Antibody Fv designs against a bacterial DksA/TraR C4-type zinc finger protein

An arginine on one of the target's helices stood at the centre of this site, where the starting antibody met it with glutamates and nonpolar side chains. The target was a bacterial DksA/TraR C4-type zinc finger domain-containing protein, possibly just one domain of it. All structures and binding effects described here came from computational prediction, and none was measured at the bench.

Target sequence: MKSINKKRERLAQECRDRLLALKSELINRVREQKKAFSTRPQLTGDEADQTFSIIEEQNLLISQERTQKLLLEIDGALERIVRGTFGICEETEEFIEADRLRLIPWTRLSIEGAEIRDARKKFYAK

Starting design: VH: QVQLVQSGAEVKKPGASVKLSCKASGFTDTISFISWVRQAPGQGLEWMGEIDDLYVTPNYAQKFQGRVTITADTSTSTAYMELSSLRSEDTAVYYCAREPLIIPTSSSSFLFWIFDSWGQGTLVTVSS VL: DIQMTQSPSSLSASVGDKVTITCHASQGIGNDLAWYQQKPGKAPKPLIYAADKLESGVPSRFSGGGSGADYTLTISSLQPEDFATYYCQQAFILPFTFGQGTKVEIK

A model of the two together, with the target as the first chain:
Amino acid sequence: MKSINKKRERLAQECRDRLLALKSELINRVREQKKAFSTRPQLTGDEADQTFSIIEEQNLLISQERTQKLLLEIDGALERIVRGTFGICEETEEFIEADRLRLIPWTRLSIEGAEIRDARKKFYAK
Amino acid sequence: QVQLVQSGAEVKKPGASVKLSCKASGFTDTISFISWVRQAPGQGLEWMGEIDDLYVTPNYAQKFQGRVTITADTSTSTAYMELSSLRSEDTAVYYCAREPLIIPTSSSSFLFWIFDSWGQGTLVTVSS
Amino acid sequence: DIQMTQSPSSLSASVGDKVTITCHASQGIGNDLAWYQQKPGKAPKPLIYAADKLESGVPSRFSGGGSGADYTLTISSLQPEDFATYYCQQAFILPFTFGQGTKVEIK
Repeated sequence: MKSINKKRERLAQECRDRLLALKSELINRVREQKKAFSTRPQLTGDEADQTFSIIEEQNLLISQERTQKLLLEIDGALERIVRGTFGICEETEEFIEADRLRLIPWTRLSIEGAEIRDARKKFYAK
Repeated sequence: QVQLVQSGAEVKKPGASVKLSCKASGFTDTISFISWVRQAPGQGLEWMGEIDDLYVTPNYAQKFQGRVTITADTSTSTAYMELSSLRSEDTAVYYCAREPLIIPTSSSSFLFWIFDSWGQGTLVTVSS
Repeated sequence: DIQMTQSPSSLSASVGDKVTITCHASQGIGNDLAWYQQKPGKAPKPLIYAADKLESGVPSRFSGGGSGADYTLTISSLQPEDFATYYCQQAFILPFTFGQGTKVEIK
């Protein structure tokens, strides 16, 4: 009997919808950052204005790099849903808690798995 | 629940370098950022840069570009910040702070919140 | 860099007063705004994220508001333990920047 599989498929679909919503919000954030940059007041095109503009463009780029890291996490989770490996803890190979997946849909670890990994770091840390 | 423990106070001469450490305990399995934020005596807070715990790539405030190096050792959950060519105005308390990415079920609008955990601070004094 | 300007720089108020601190960003920041409380010799403590959402364990007398470039922190009934300096911080674009702080003193 595989009623658990039906529950896990429903949870994966719920998490997929949340992941897509989060991806949309990140894309909108990039749009808002670009909009704020392009609508800011401009001074004349002297050397000071050009230096300021270069710095502000660099700020936008590192902010977008930060956003790309988050998008990679989201896309990784969406890929796991497509593959059918979503919700399996990478440390314990057991199912991740449903409530944890609802909070952190890109998590790769159950609570137990996270505790094991954290304990391993403390043991080998100096 | 994350705890951040920083290395001890430093006294340096102008022109020297300092390297501070920040050891995280209490694990999170989501991408998070460790930032370095400093506070000169009687002054406000100034963000210096960050590093993530997954891709281990730093971002720096332009003011510190070329003087600051932020690194991390993920096997020991320790972040480092090195500031070179120290000047007297670099005298400050240096904090590490964590920005986790956890989405409450009642809110889906933001992927990060706030520096939710701060180290105890490390005083760096630069004097001749 | 996004400049964050707080008002007032300092204030004195009595226990029970309503206190409002404002924070102005030099551009819109999409509600990516946090508030911190800092007491002397201590690290900052998070209060508010996303402009209006309370951190866990923060008393309900604290509230945040605003949008676009203009934000507020309100303490509905000031308590003696609320003596501190308060900072706003934008989290919209790097580098993250903080307001200059507002020192709240109890009369």

Numbering runs sequentially along each chain. Antibody residues are marked heavy or light, and unmarked residues belong to the target. The central arginine was Arg66, which formed salt bridges with heavy Glu50 and heavy Glu99. Each variant was built on, and compared with, the best design up to that point, called the working design.

Heavy Leu54 to Ile, in CDR-H2, was predicted to be beneficial. The leucine had rested against Glu73, whereas the isoleucine only grazed it, and heavy Asp29 gained a hydrogen bond to the Arg108 backbone. Branching nearer the backbone may have settled the loop differently, but the local contacts did not explain the gain. This became the working design.

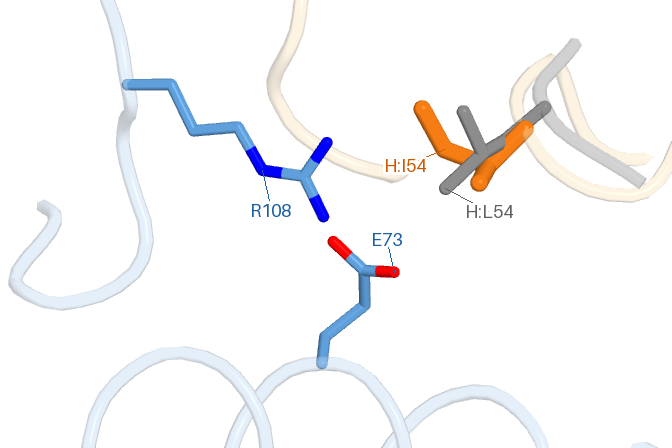
Heavy Leu54 to Ile with Glu73 and Arg108, showing the old side chain in gray, the new one in orange and target residues in blue. Only one of the repeated predictions is pictured each time, with dashes for its possible hydrogen bonds; the text counts only contacts that most of the models share.

Heavy Ile31 to Tyr in CDR-H1, with heavy Leu101 to Pro and heavy Ile103 to Val in CDR-H3, was also predicted to be beneficial. The tyrosine kept the isoleucine's contacts with Lys69 and Leu70, gave up Glu73, and hydrogen-bonded to the Arg66 backbone, which a hydrocarbon side chain cannot do. The proline stayed against Trp106 and exchanged Leu70 for Ile104. The valine lost the isoleucine's packing and its backbone bond with Leu103. Heavy Asp29 and heavy Thr30 added backbone bonds to Thr107 and Trp106, respectively. No mutation could be credited alone, and all three were carried forward.

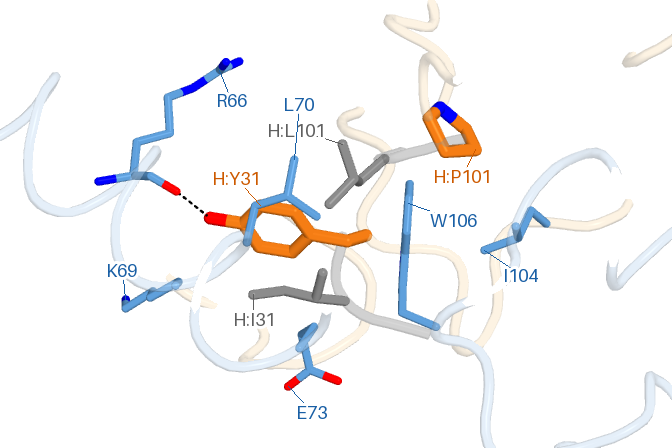
Heavy Ile31 to Tyr and heavy Leu101 to Pro with Arg66, Lys69, Leu70, Ile104 and Trp106.

The combination of heavy Leu111 to Ile (CDR-H3), light Asp32 to Asn (CDR-L1) and light Ile93 to Met (CDR-L3) was predicted to be neutral. The asparagine replaced a salt bridge to Arg29 with a hydrogen bond, and the methionine reached Gln33 as well as Leu60. The new isoleucine skimmed Leu22 and Leu70, where the leucine had made no steady contact. Extra packing may have offset the lost charge pair, and the working design stood.

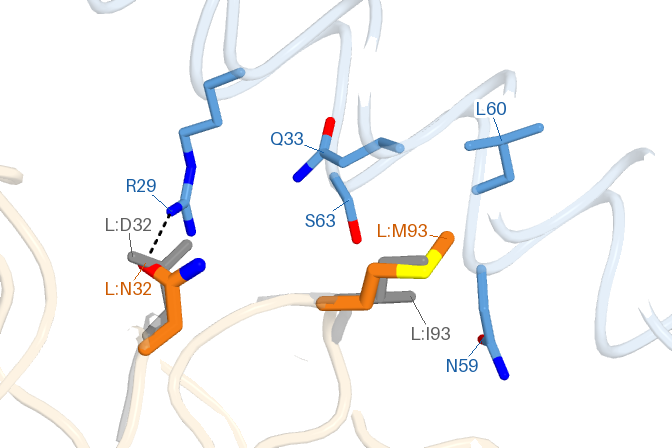
Light Ile93 to Met and light Asp32 to Asn with Arg29, Gln33 and Leu60.

For heavy Thr28 to Tyr in CDR-H1 plus light Leu94 to Ile in CDR-L3, the prediction was again neutral. The tyrosine spread from the threonine's contact with Ala114 onto Ile111 and Glu115, and its backbone bonded to Arg100. The isoleucine preserved the backbone bond to Ser63 while adding packing against Asn59 and Ile62. More contact brought no predicted advantage, and neither mutation was kept.

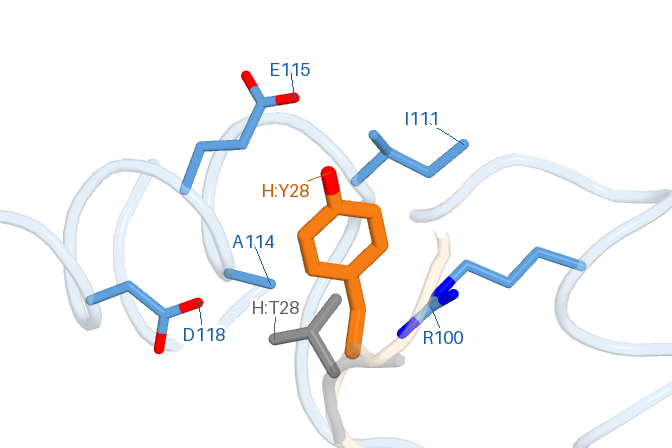
Heavy Thr28 to Tyr with Arg100, Ile111, Ala114 and Glu115.

A variant carrying heavy Tyr31 to Leu, heavy Phe33 to Leu (CDR-H1) and light Phe96 to Met (CDR-L3) was predicted to be deleterious. Heavy Leu31 still lay against Lys69 and Leu70 but lacked the tyrosine's bond to the Arg66 backbone. Heavy Leu33 stayed in contact with Arg66, while the methionine largely lost it. Aromatic rings offer flat faces to an arginine, so stripping three from around this one plausibly contributed.

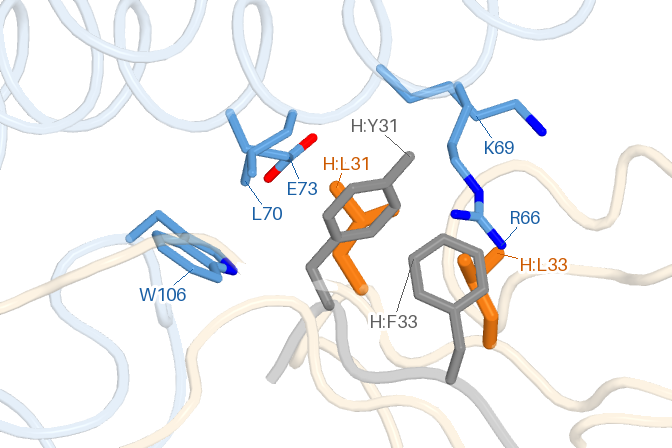
Heavy Tyr31 to Leu and heavy Phe33 to Leu with Arg66, Lys69 and Leu70.

Light Phe92 to Val with light Leu94 to Ile, both in CDR-L3, gave a deleterious prediction. The phenylalanine had covered Glu32, Gln33 and Ala36, with its backbone bonded to Arg29 and Gln33. The valine lost those bonds and only brushed Gln33 and Ser63. The isoleucine made the same contacts as in the earlier neutral variant, so the small valine was the likelier cause.

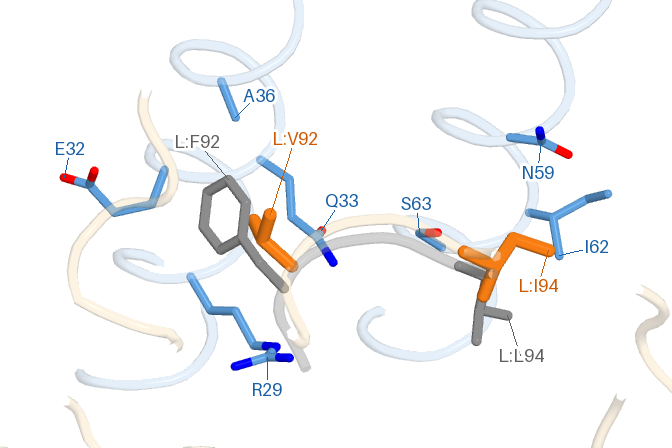
Light Phe92 to Val and light Leu94 to Ile with Arg29, Glu32, Gln33, Ala36, Ile62 and Ser63.

Heavy Ser109 to Pro, in CDR-H3, was predicted to be neutral and was not adopted. Neither residue made steady contact with the target, and the loop apparently tolerated proline's constrained backbone here.

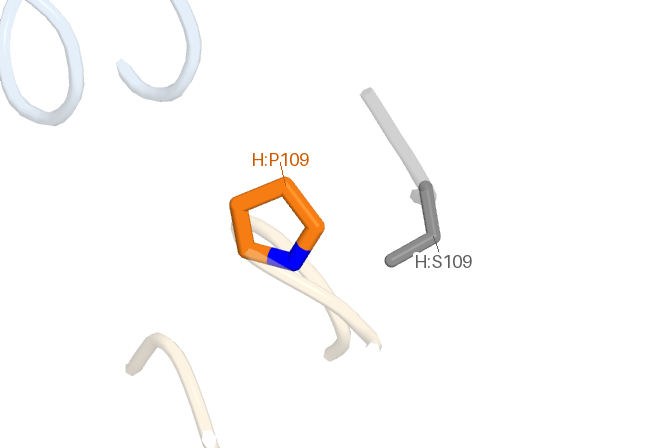
Heavy Ser109 to Pro, with the old binder laid onto the new pose and no target residue close enough to draw.

On its own, heavy Leu111 to Ile likewise had a neutral predicted effect. Neither isomer held a steady contact, so moving the branch point had little to alter at the interface. The leucine stayed.

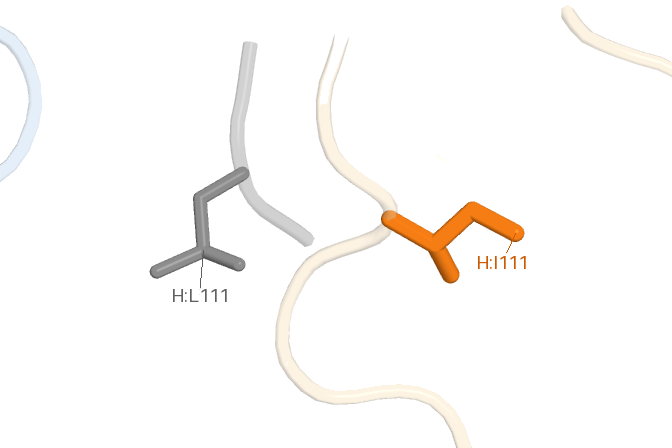
Heavy Leu111 to Ile, with the old binder overlaid on the new pose and no target residue near enough to show.

Together, heavy Tyr31 to Phe, heavy Phe110 to Ser (CDR-H3) and light Leu94 to Phe were predicted to be deleterious. Heavy Phe31 sat against Arg66, Lys69 and Leu70 but had no hydroxyl for the Arg66 backbone. The serine traded packing on Glu25 for a hydrogen bond to it, and light Phe94 added contacts with Asn59 and Ile62 while keeping the Ser63 bond. Both replacements of heavy Tyr31 thus accompanied a predicted loss, suggesting that the hydroxyl mattered, though neither was tested alone.

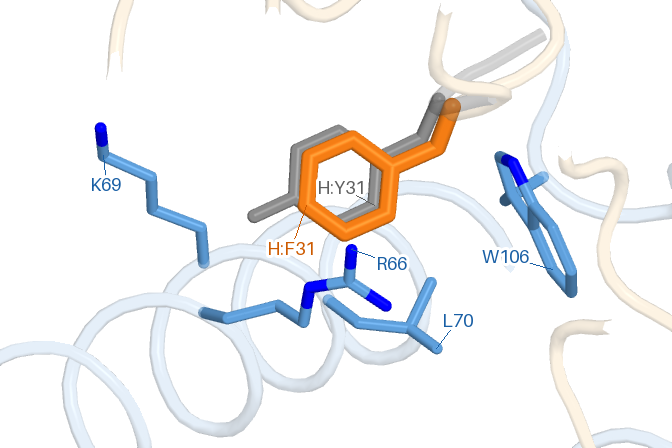
Heavy Tyr31 to Phe with Arg66, Lys69, Leu70 and Trp106.

Light Phe92 to Trp came out neutral in the prediction. The indole lay against Arg29, Glu32 and Gln33 and the backbone bond to Gln33 survived, although the Ala36 contact and the bond to Arg29 did not. The larger ring seemed an adequate substitute, but the working design kept phenylalanine.

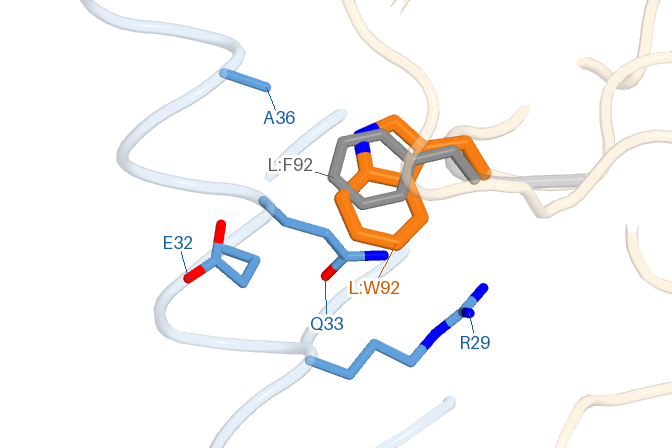
Light Phe92 to Trp with Arg29, Glu32, Gln33 and Ala36.

Heavy Pro101 to Ile, heavy Phe110 to Gly and light Leu94 to Phe were jointly predicted to be strongly deleterious. The isoleucine kept Trp106 but shifted from Ile104 to Leu70, the glycine all but left Glu25, and light Phe94 again met Asn59 and Ile62. Heavy Asp29 lost its backbone bond to Thr107. Removing a proline and adding a glycine may have loosened CDR-H3, although the shared light Phe94 could not be cleared of blame.

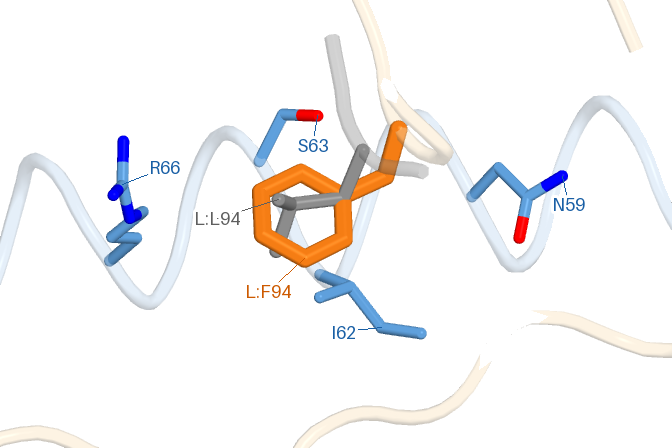
Light Leu94 to Phe with Asn59, Ile62, Ser63 and Arg66.

The prediction for heavy Thr28 to Met, light Gln27 to Ser (CDR-L1) and light Ile93 to Gln was deleterious. The methionine retained Ala114 and gained a backbone bond to Arg100, while the serine gave up faint contacts around Ala36 and Arg40. The new glutamine lost the isoleucine's packing against Leu60, perhaps because a polar amide suited that greasy neighbour less well than isoleucine or methionine. Light Asp1 gained hydrogen bonds but also came near the like-charged Glu56.

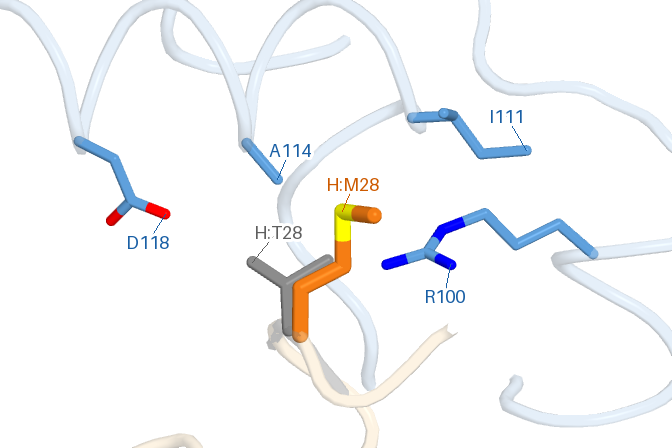
Heavy Thr28 to Met with Arg100, Ile111, Ala114 and Asp118.

Combining heavy Phe33 to Ile, heavy Leu111 to Phe and light Phe92 to Tyr was predicted to be highly deleterious. The isoleucine scarcely reached Arg66, and heavy Phe111, like the leucine, found no steady partner. The tyrosine kept the backbone bond to Arg29 but lost the contacts with Glu32, Gln33 and Ala36, so an aromatic ring did not guarantee that packing. Heavy Asp29 also lost its hydrogen bonds to Thr107 and Arg108, leaving several possible causes.

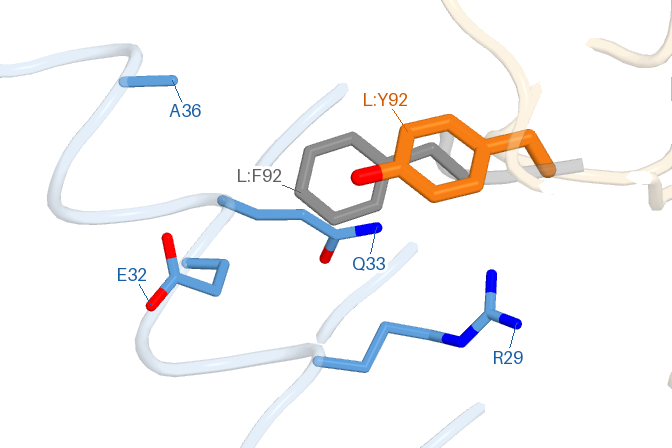
Light Phe92 to Tyr with Arg29, Glu32, Gln33 and Ala36.

Heavy Thr28 to Glu, heavy Tyr55 to Ser (CDR-H2) and heavy Trp113 to Glu (CDR-H3) produced a strongly deleterious prediction. Heavy Glu28 left Ala114 and only grazed Arg100. The tyrosine had lain along Lys69 and Glu73 and hydrogen-bonded to the latter, whereas the serine offered just a bond to Lys69. The tryptophan's contact with Arg29 vanished. Neither glutamate formed a salt bridge, so the variant probably sacrificed broad aromatic surfaces for little return.

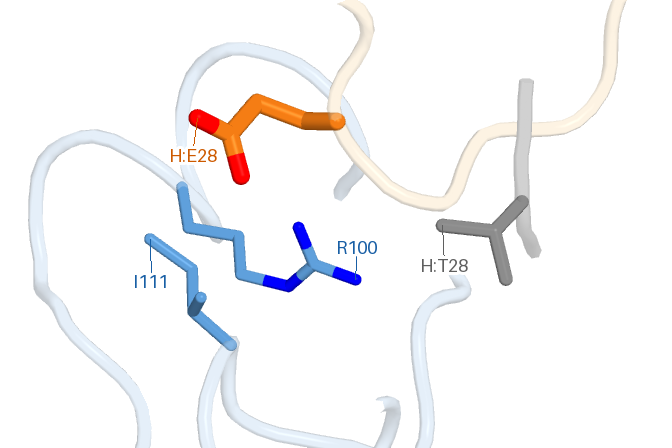
Heavy Thr28 to Glu with Arg100 and Ile111, the old binder laid onto the new pose.

Heavy Phe33 to Tyr, heavy Asp53 to Pro (CDR-H2) and heavy Leu111 to Val were predicted to be severely deleterious as a set. The mutated residues' own contacts did not explain this: the tyrosine still met Arg66, heavy position 53 had no steady partner either way, and the valine gained Leu26. Heavy Asp29, however, lost its backbone bond to Thr107 and its links to Arg108, hinting that the proline or the added hydroxyl had disturbed CDR-H1.

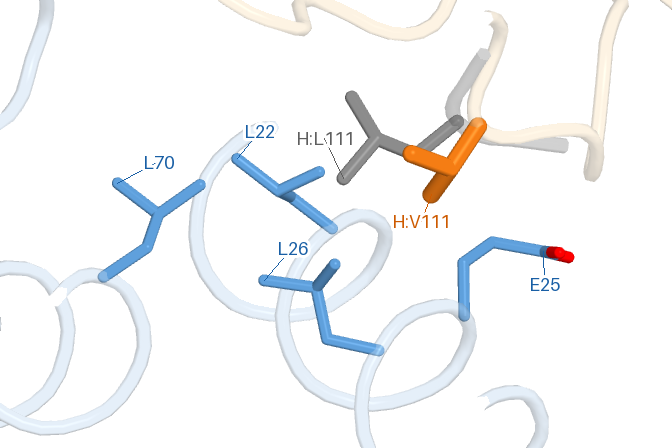
Heavy Leu111 to Val with Leu22, Glu25, Leu26 and Leu70.

The single mutation heavy Thr30 to Pro, in CDR-H1, was predicted to be strongly deleterious. The proline touched Ile104, Trp106 and Thr107, but the threonine's backbone bond to Trp106 disappeared, along with heavy Asp29's hydrogen bonds to Thr107 and Arg108. Proline has no amide hydrogen and restricts the backbone, which probably broke the pairing between these two loops.

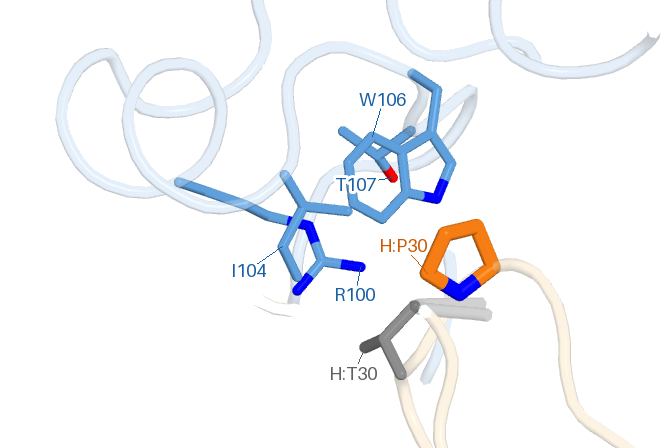
Heavy Thr30 to Pro with Arg100, Ile104, Trp106 and Thr107.

Heavy Asn59 to Leu in CDR-H2, paired with light Phe96 to Trp, was predicted to be beneficial. The leucine kept the asparagine's contact with Ile62 and extended to Arg66, while the tryptophan presented a broader ring to that same arginine. A closer nonpolar enclosure may have suited Arg66, though the two contributions were not separated. Heavy Asp29 also switched its salt bridge from Arg108 to Arg117, and heavy Thr74 in the framework engaged Asp118. Both mutations were kept.

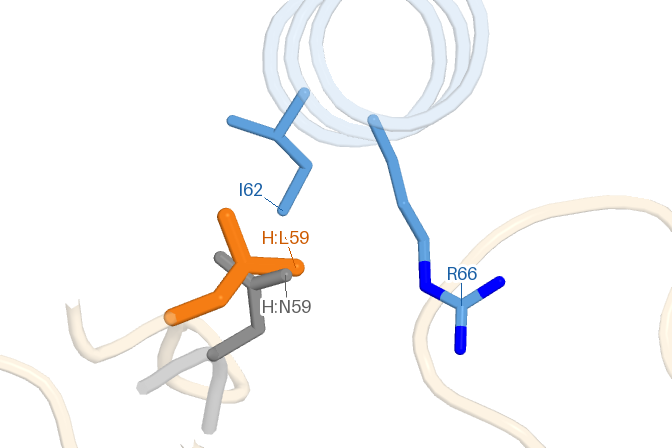
Heavy Asn59 to Leu with Ile62 and Arg66.

That variant was the best overall, predicted to be far better than the start and modelled with a confident interface. It carried heavy Tyr31, Ile54, Leu59, Pro101 and Val103, together with light Trp96.

Final design: VH: QVQLVQSGAEVKKPGASVKLSCKASGFTDTYSFISWVRQAPGQGLEWMGEIDDIYVTPLYAQKFQGRVTITADTSTSTAYMELSSLRSEDTAVYYCAREPPIVPTSSSSFLFWIFDSWGQGTLVTVSS VL: DIQMTQSPSSLSASVGDKVTITCHASQGIGNDLAWYQQKPGKAPKPLIYAADKLESGVPSRFSGGGSGADYTLTISSLQPEDFATYYCQQAFILPWTFGQGTKVEIK

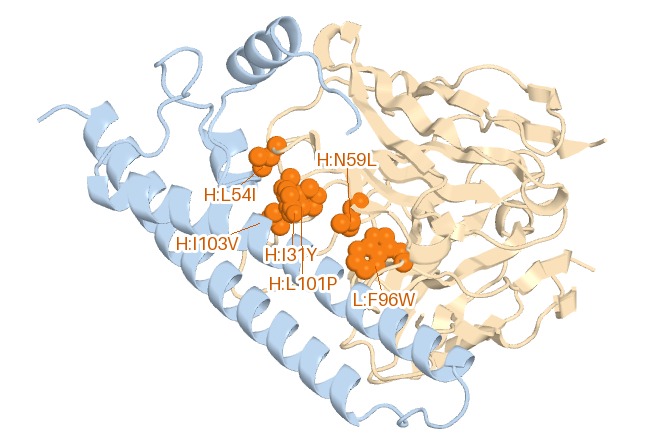
The final complex, with the target in pale blue, the binder in pale orange and side chains differing from the start as orange spheres.

The predictions favored a binder that met Arg66 with both charge and bulk: heavy Glu50 and heavy Glu99 for salt bridges, and heavy Phe33, heavy Leu59 and light Trp96 for packing. Along the same helix they favored tyrosines at heavy 31 and 55, able to lie against Lys69 while bonding to the Arg66 backbone and Glu73, respectively. The target's loop from Trp106 to Arg108 called for hydrogen bonds from heavy Asp29 and heavy Thr30, with heavy Pro101 against Trp106. The surface around Gln33 suited phenylalanine or tryptophan at light 92, and Leu60 a nonpolar side chain at light 93.

The clearest thing to avoid was proline at heavy 30. Evidence from combined mutations also argued against shrinking the interface aromatics, removing the heavy Tyr31 hydroxyl, or loosening heavy Asp29's hold on Thr107, while extra contact at heavy 28 earned no predicted benefit.